A nanobody against a DUF718 domain-containing protein

The nanobody covers a surface of the target, a DUF718 domain-containing protein from Alphaproteobacteria, where helices, strands and a short stretch of loop meet. Much of this surface is nonpolar, interspersed with charged side chains and exposed backbone groups.

Target sequence: MMAAMNIVRMRVKPEREAEWLRFHRERDIGDFEGMTSLRVIRIGEHEYMVLGEWISMEALAATRPTMIAALDDFRDMLEELAEGGAVTDPRSGEVVIERLP

Starting nanobody: QVQLVETGGGSVQAGDSLTLSCAASERIESFAYLGWYRQVPGKEREPVAALFQNIDIKNYADSVEGRFTISRDNAKNTMYLRMSSLKPEDTAVYYCAADTNFFYPDDNEYWGQGTQVTVSS

Predicted starting complex, target first:
């Protein structure tokens, strides 16, 4: 069974950035059945990617409603990425190549 | 803008079957996610069935697994929810939804207006 990743870009309101980071540092990820890791990386000024790994694409797909609902916990800390209201820019995919030292 | 229109709702008896249709104004194969939700008055809209087209996976809520089937017909630009062994607890307004992204944590991009399903005991 091939692992999967969900990668979500978002921009955080400058005045809420410390709060947003604390939220992610402290959140319980045990509710995401099949998730194997969660990483948060900074990619620019107030801009981040949240990187989730999952045991499979099927496990990732099954979590979709939970992930949409979980956004409500921090949606008000985010800026719109484009005119039209989206606050996240997600990409998902199956891991087709894995190399470990 | 994409339009989704549900049809096929109505009143039936417990144990009956009913098929809902959702016609899309654009090619249905352009969506990575197709889904059905339902809402009982006073409660939040809940997911019922999902079809992830790009990986050909279907998911169902525990309460409907084995009784409901999501499907699609590309030639008709329509997705379906076939509901069998209906129970009074299935009474709700049913909404179809679609999204061009496989996983989209904001919300679904497009929603239908809803169709009522009423199941009498």
């Amino acid at each position: 069974m091939m692992a999967a990743m969900n990668i979500v870009r978002m921009r955080v309101k400058p005045e809420r950035e410390a709060e947003w980071l604390r939220f992610h540092r402290e959140r319980d990820i045990g509710d995401f059945e099949g998730m194997t890791s969660l990483r948060v990386i900074r990619i620019g000024e107030h801009e981040y990617m949240v990187l989730g790994e999952w045991i499979s694409m099927e496990a990732l797909a099954a979590t979709r409603p939970t992930m949409i609902a979980a956004l409500d916990d921090f949606r008000d800390m985010l800026e719109e990425l484009a005119e039209g209201g989206a606050v996240t820019d997600p990409r998902s995919g199956e891991v087709v190549i894995e190399r470990l030292p | 803008q994409v339009q989704l229109v549900e049809t096929g709702g109505g009143s039936v008896q417990a144990g009956d079957s009913l098929t809902l249709s959702c016609a899309a104004s654009e090619r249905i194969e352009s969506f990575a996610y197709l889904g059905w939700y339902r809402q009982v008055p006073g409660k939040e809209r809940e997911p019922v069935a999902a079809l992830f087209q790009n990986i050909d996976i279907k998911n169902y809520a525990d309460s409907v697994e084995g009784r409901f089937t999501i499907s699609r017909d590309n030639a008709k630009n329509t997705m379906y929810l076939r509901m069998s062994s209906l129970k009074p607890e299935d009474t709700a307004v049913y909404y179809c939804a679609a999204d061009t992204n496989f996983f989209y944590p904001d919300d679904n991009e497009y929603w239908g207006q809803g169709t009522q399903v009423t199941v009498s005991s």

All structures and binding effects here are computed, so they are plausible estimates rather than measurements. Numbering runs sequentially along each chain, not by an antibody scheme, and residues belong to the nanobody unless assigned to the target. Each candidate is made from, and compared with, the working design, meaning the best so far.

(1) The first candidate is I55Y/I57L/N101H/Y104G. In CDR2, I55 grazes target M57 and I57 rests on target E58; in CDR3, N101 just reaches target R64 and Y104 lies against target P90. The modelled interaction gets stronger, and this becomes the working design. Y55 and L57 both meet target M57, H101 takes over target P90, and D106 exchanges a backbone hydrogen bond to target R75 for a salt bridge. Better coverage of the methionine and a more pliable loop may both help, but their shares cannot be separated.

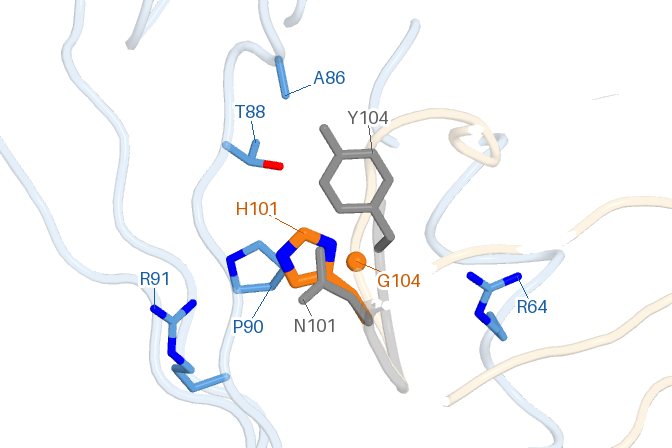
Y104G and N101H near target R64, T88 and P90, with old side chains gray, new ones orange and target residues blue. In every panel, a dashed line is a polar contact in that particular model; the text follows the consensus of the predictions, so the two can differ.

(2) Y55I/F102S/F103W alters the tyrosine on target M57 and two CDR3 rings. F102 contacts target M57, L60, A61 and S92, while F103 contacts target N6, L60, T63, R64 and M67. The calculation strongly disfavors the candidate and finds no reliable placement for it. Removing one ring while enlarging its neighbor probably spoils the nonpolar fit.

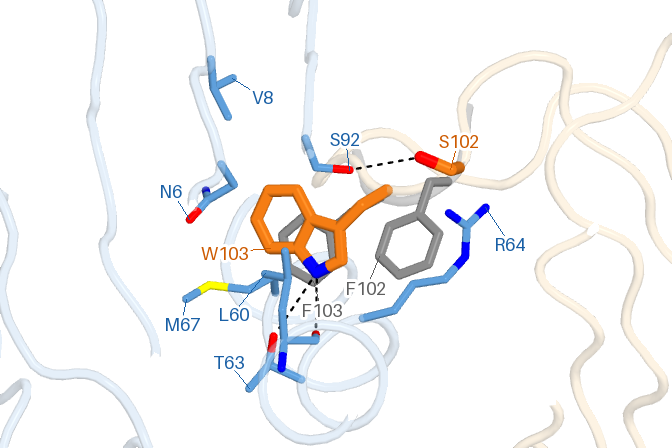
F103W and F102S beside target N6, L60, R64 and M67.

(3) N59I replaces a CDR2 asparagine that brushes target A61 and A62. Predicted binding is essentially unchanged, and the change is not kept. Isoleucine sits more fully against both alanines, apparently to little benefit.

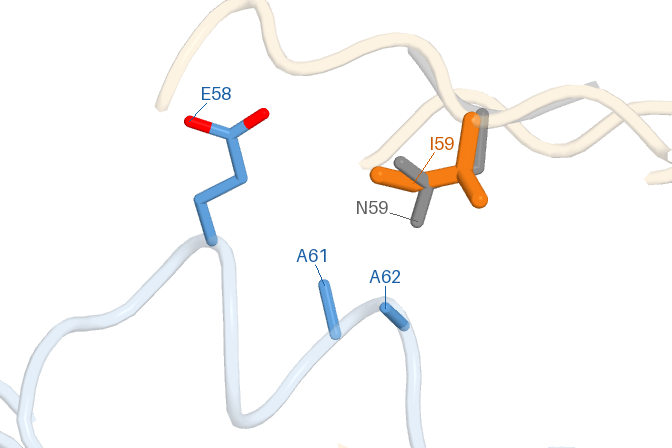
N59I with target E58, A61 and A62.

(4) Y55N/D99L/F103Y/P105N changes Y55 on target M57, the CDR3 salt bridge from D99 to target R64, F103 near target L60 and M67, and P105 against target V8, L71 and T88. A much weaker binder is expected, and its position is uncertain. Leucine cannot pair with arginine, and the other changes add polarity at largely nonpolar contacts; either could be costly.

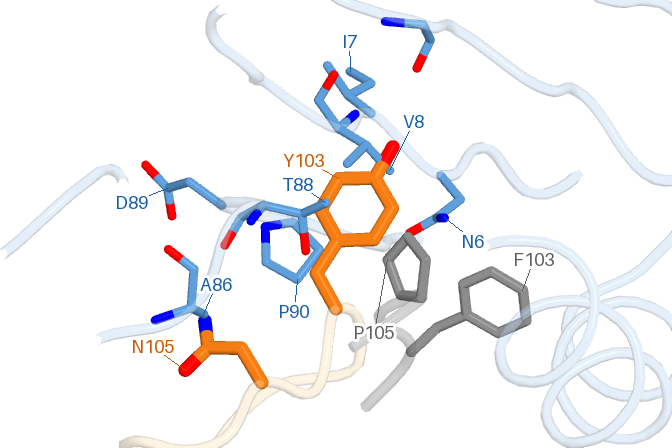
F103Y and P105N, laid onto the working design's pose, near target N6, V8, T88 and P90.

(5) F102P removes the ring lying against target M57, L60, A61 and S92. The calculation favors this candidate, which becomes the working design. Proline retains the backbone hydrogen bond to target R64. F103 moves onto target M57 and A61, leaving target N6, T63 and R64, and framework Y37 gains a hydrogen bond to that arginine. Proline plausibly shapes the loop so that the neighboring ring fills the vacated patch.

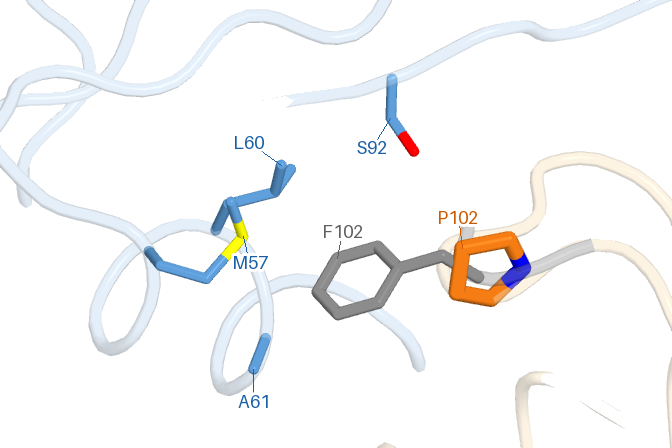
F102P with target M57, L60, A61 and S92.

(6) E29D shortens a CDR1 side chain that has no consistent contact with the target. The modelled interaction stays about level, so the working design stands. Aspartate preserves the charge and likewise finds no lasting partner.

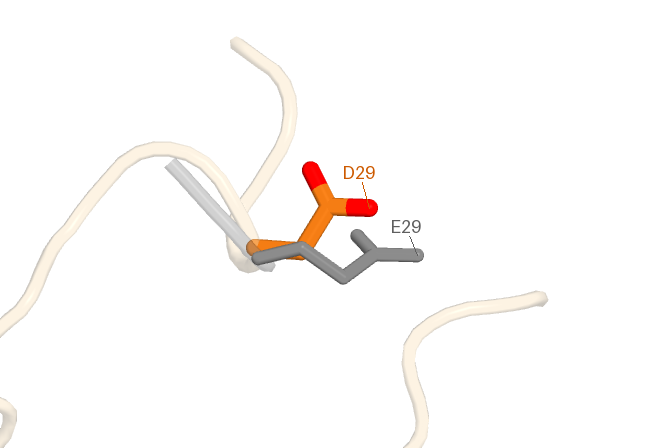
E29D, with no target residue near enough to draw.

(7) In N59F/P105W/D106I, the outgoing N59 skims target A61 and A62, P105 rests on target V8, M67, T88 and P90, and D106 pairs with target R75. The modelled interaction gets much weaker. Yet F59 meets both alanines, W105 reaches target F32, L38, V50 and F74, and I106 touches target P90. D107 takes over the salt bridge, while Y37 loses its hydrogen bond to target R64. The added nonpolar contact seemingly cannot repay the disturbed polar interactions.

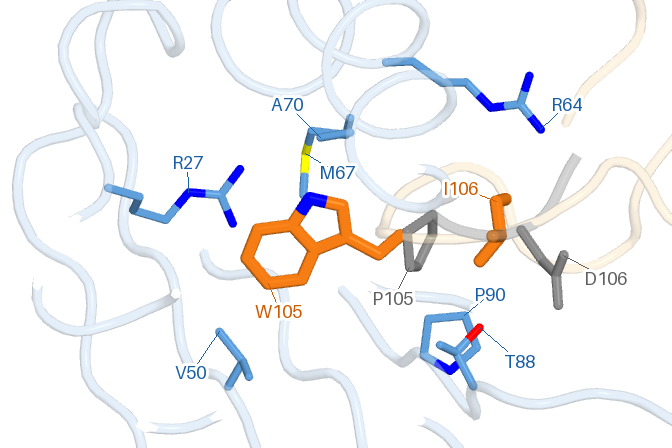
P105W and D106I among target V50, M67, T88 and P90.

(8) Y33R/N59L/D106Y replaces a CDR1 tyrosine that leans on and hydrogen-bonds to target R64, the asparagine beside target A61 and A62, and the aspartate paired with target R75. The candidate is heavily disfavored by the calculation, with no dependable arrangement of the complex. Adding positive charge and removing negative charge probably suits these arginines poorly.

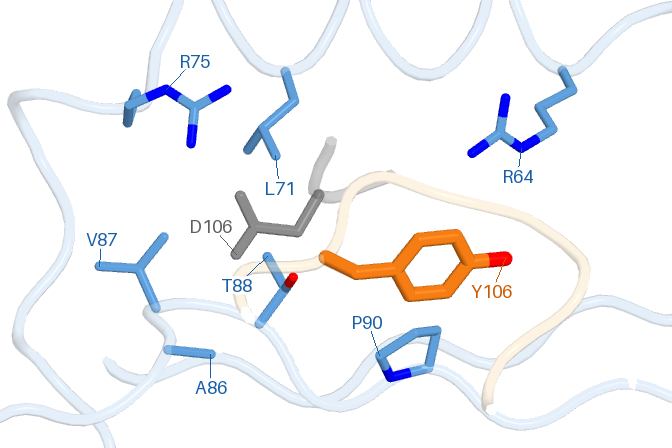
D106Y near target L71, R75 and T88.

(9) The next candidate is F103Q/G104W/N108W. F103 covers target M57, L60, A61 and S92; G104 lightly touches target N6, R64, I68 and P90; and N108, also in CDR3, hydrogen-bonds to target R64. Binding is expected to be far weaker, and no clear docking emerges. The lost phenyl ring and crowding by two tryptophans are both plausible causes.

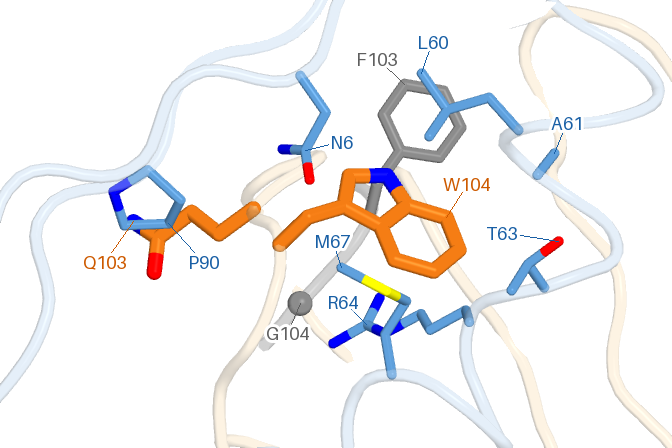
G104W and F103Q beside target N6, L60, R64 and P90.

(10) L57D/F103D/D106N affects the leucine on target M57 and E58, the ring on the patch around target L60, and the salt bridge to target R75. The modelled interaction weakens sharply, leaving the geometry unresolved. Carboxylates are costly to bury against nonpolar groups, and D57 may also repel target E58.

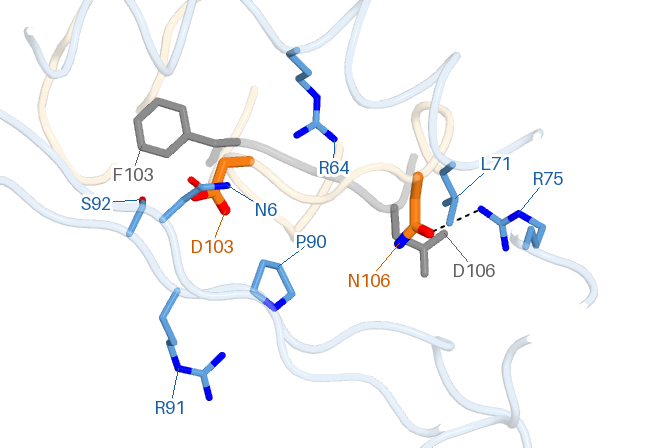
F103D and D106N with target N6, R64, R75 and S92.

(11) E29D/Y33M/P105G combines the outlying CDR1 change with replacement of Y33, hydrogen-bonded to target R64, and P105, seated on target V8, M67, T88 and P90. This candidate is expected to be a stronger binder, and all three changes pass into the working design. M33 and G105 make only glancing contacts, but Y55 gains target E94, H101 gains target R91, and P102 settles against target R64. Glycine may let the loop seat better, although a contribution from M33 cannot be excluded. E29D alone makes little difference in candidate 6.

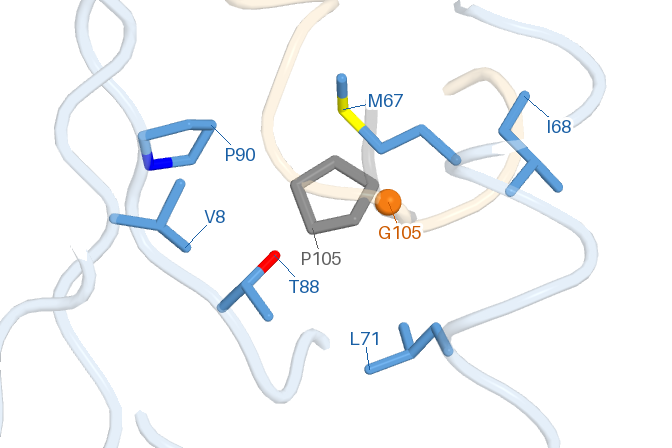
P105G near target V8, M67, T88 and P90.

(12) G105M adds a side chain where glycine only grazes target M67, I68, L71 and R75. The modelled interaction gets weaker, so glycine stays. Methionine lies against target M67, A70, L71 and F74, contacts that do not explain the decline. The loop may need the compactness or backbone freedom of glycine.

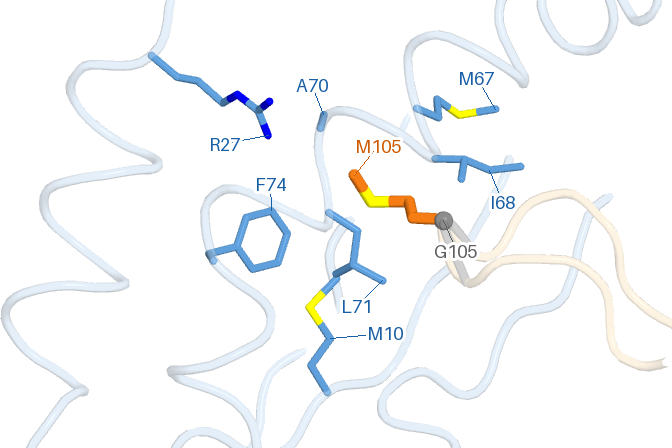
G105M among target M67, A70, L71 and F74.

(13) D99Q/H101Y/D106N/D107E changes both salt-bridge partners, D99 at target R64 and D106 at target R75, along with H101 on target P90 and R91 and D107 at the edge of target I68. D106 also hydrogen-bonds to target V87 and T88. The calculation strongly disfavors the candidate. Y101 keeps the histidine's contacts and E107 meets target I68, but Q99 scarcely reaches its arginine, and N106 retains only a hydrogen bond to target T88. The lost charges are the likeliest cause, since amides cannot form salt bridges.

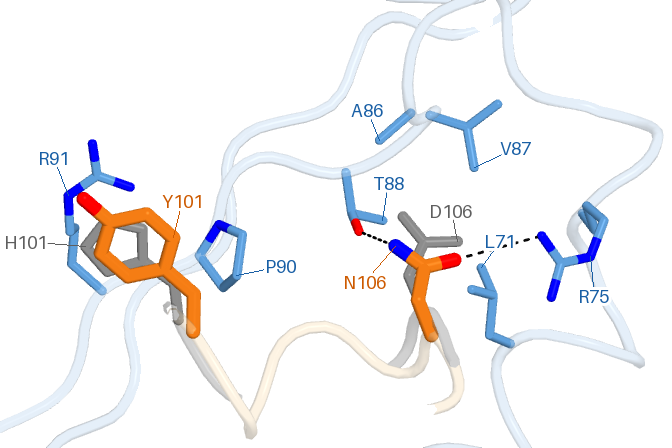
D106N and H101Y with target R75, T88, P90 and R91.

(14) In Y55I/F103G/G105S, the original Y55 spans target M57 and E94, F103 covers target M57, L60, A61, R64 and S92, and G105 lies loosely by target I68. A far weaker binder is expected, with no trustworthy pose. Deleting the phenyl ring presumably leaves its patch unfilled.

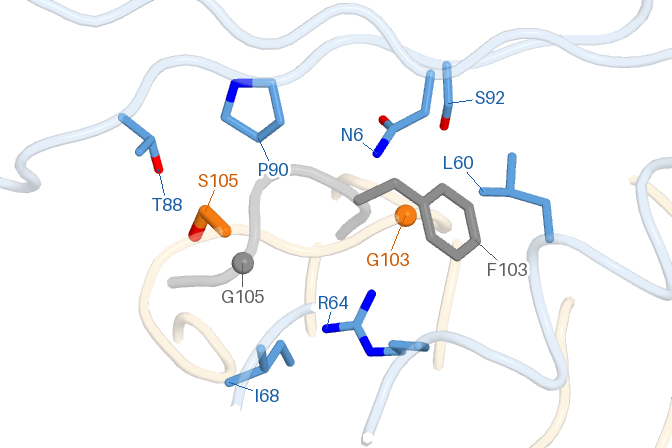
F103G and G105S near target L60, R64, I68 and S92.

(15) Y55V/D106S/N108Y replaces the tyrosine on target M57 and E94, the aspartate linking target R75, V87 and T88, and the asparagine bonded to target R64. Predicted binding falls steeply, and the nanobody cannot be placed with confidence. Serine is short and uncharged and tyrosine is bulky, so interactions at both arginines may suffer.

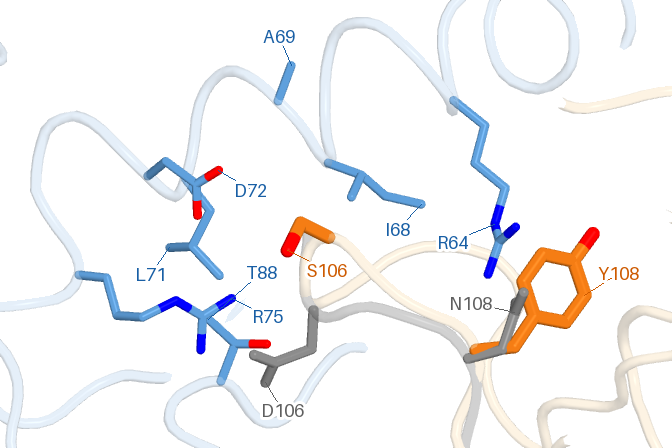
D106S and N108Y, laid onto the working design's pose, beside target R64, R75 and T88.

(16) F103D/G105L/D106Y/D107S alters the ring around target L60, the salt bridge to target R75, and the light contacts of G105 and D107 with target I68. The modelled interaction gets much weaker and has no well-defined geometry. A charge now replaces a hydrophobic ring and a ring replaces a charge, probably mismatching both sites.

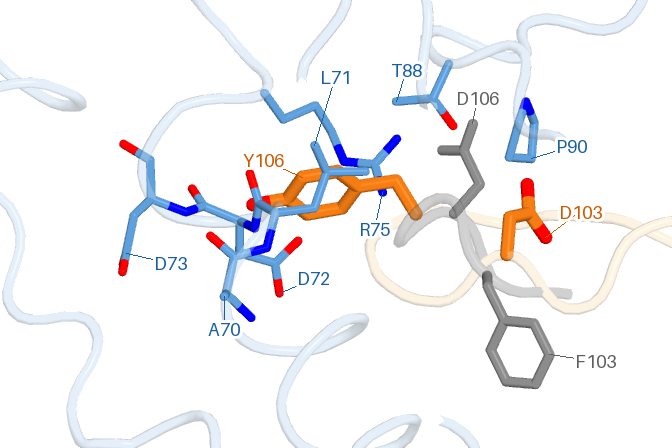
D106Y and F103D, laid onto the working design's pose, with target L71, R75, T88 and P90.

(17) P102I/F103I/G105P changes P102 against target R64, F103 on the patch around target L60, and G105 near target M67 and L71. The candidate is strongly disfavored by the calculation. I102 meets target M57 and S92, I103 shifts toward target M67, and P105 rests on target A86 and P90. Hydrogen bonds from G104 to target T88 and from D106 to target V87 disappear, suggesting that hydrophobic contact cannot substitute for the loop's shape.

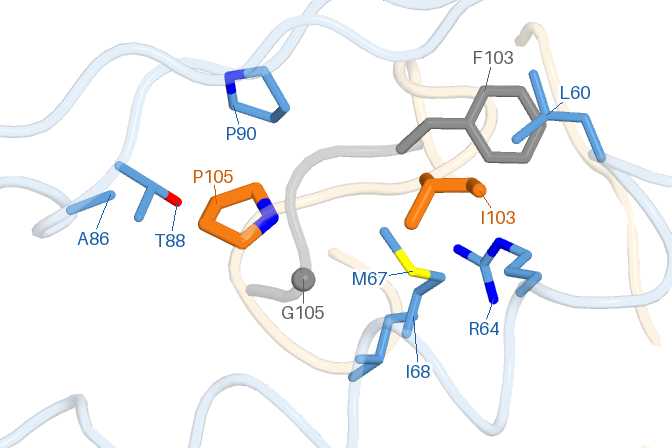
F103I and G105P among target L60, M67, A86 and P90.

The best design overall is candidate 11, which carries E29D/Y33M/I55Y/I57L/N101H/F102P/Y104G/P105G relative to the start. It is expected to be a much stronger binder than the starting nanobody, and its interface is predicted with confidence.

Final sequence: QVQLVETGGGSVQAGDSLTLSCAASERIDSFAMLGWYRQVPGKEREPVAALFQNYDLKNYADSVEGRFTISRDNAKNTMYLRMSSLKPEDTAVYYCAADTHPFGGDDNEYWGQGTQVTVSS

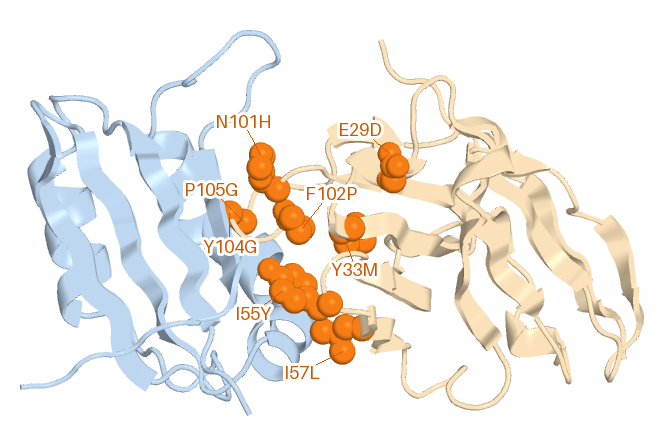
The whole final complex, with the target pale blue, the nanobody pale orange and side chains that differ from the start as orange spheres.

The predictions favor a binder that satisfies two target arginines and covers the nearby nonpolar patch. Target R64 takes a salt bridge from D99 and hydrogen bonds from Y37, N108 and the backbone of P102. Target R75 pairs with D106, which also holds target V87 and T88. F103 supplies the ring against target M57, L60 and A61. Every candidate replacing D99, F103, D106 or N108 is strongly disfavored, though always with other changes present.

Around these positions, the predictions favor proline at 102 and glycine at 105, each supported by a single-change comparison. G104, Y55 and L57 on target M57, and H101 on target P90 are supported as a group. The calculations argue against neutralizing the paired aspartates, putting a small or polar residue at 103, and adding bulk at 105, even where that bulk makes new contacts.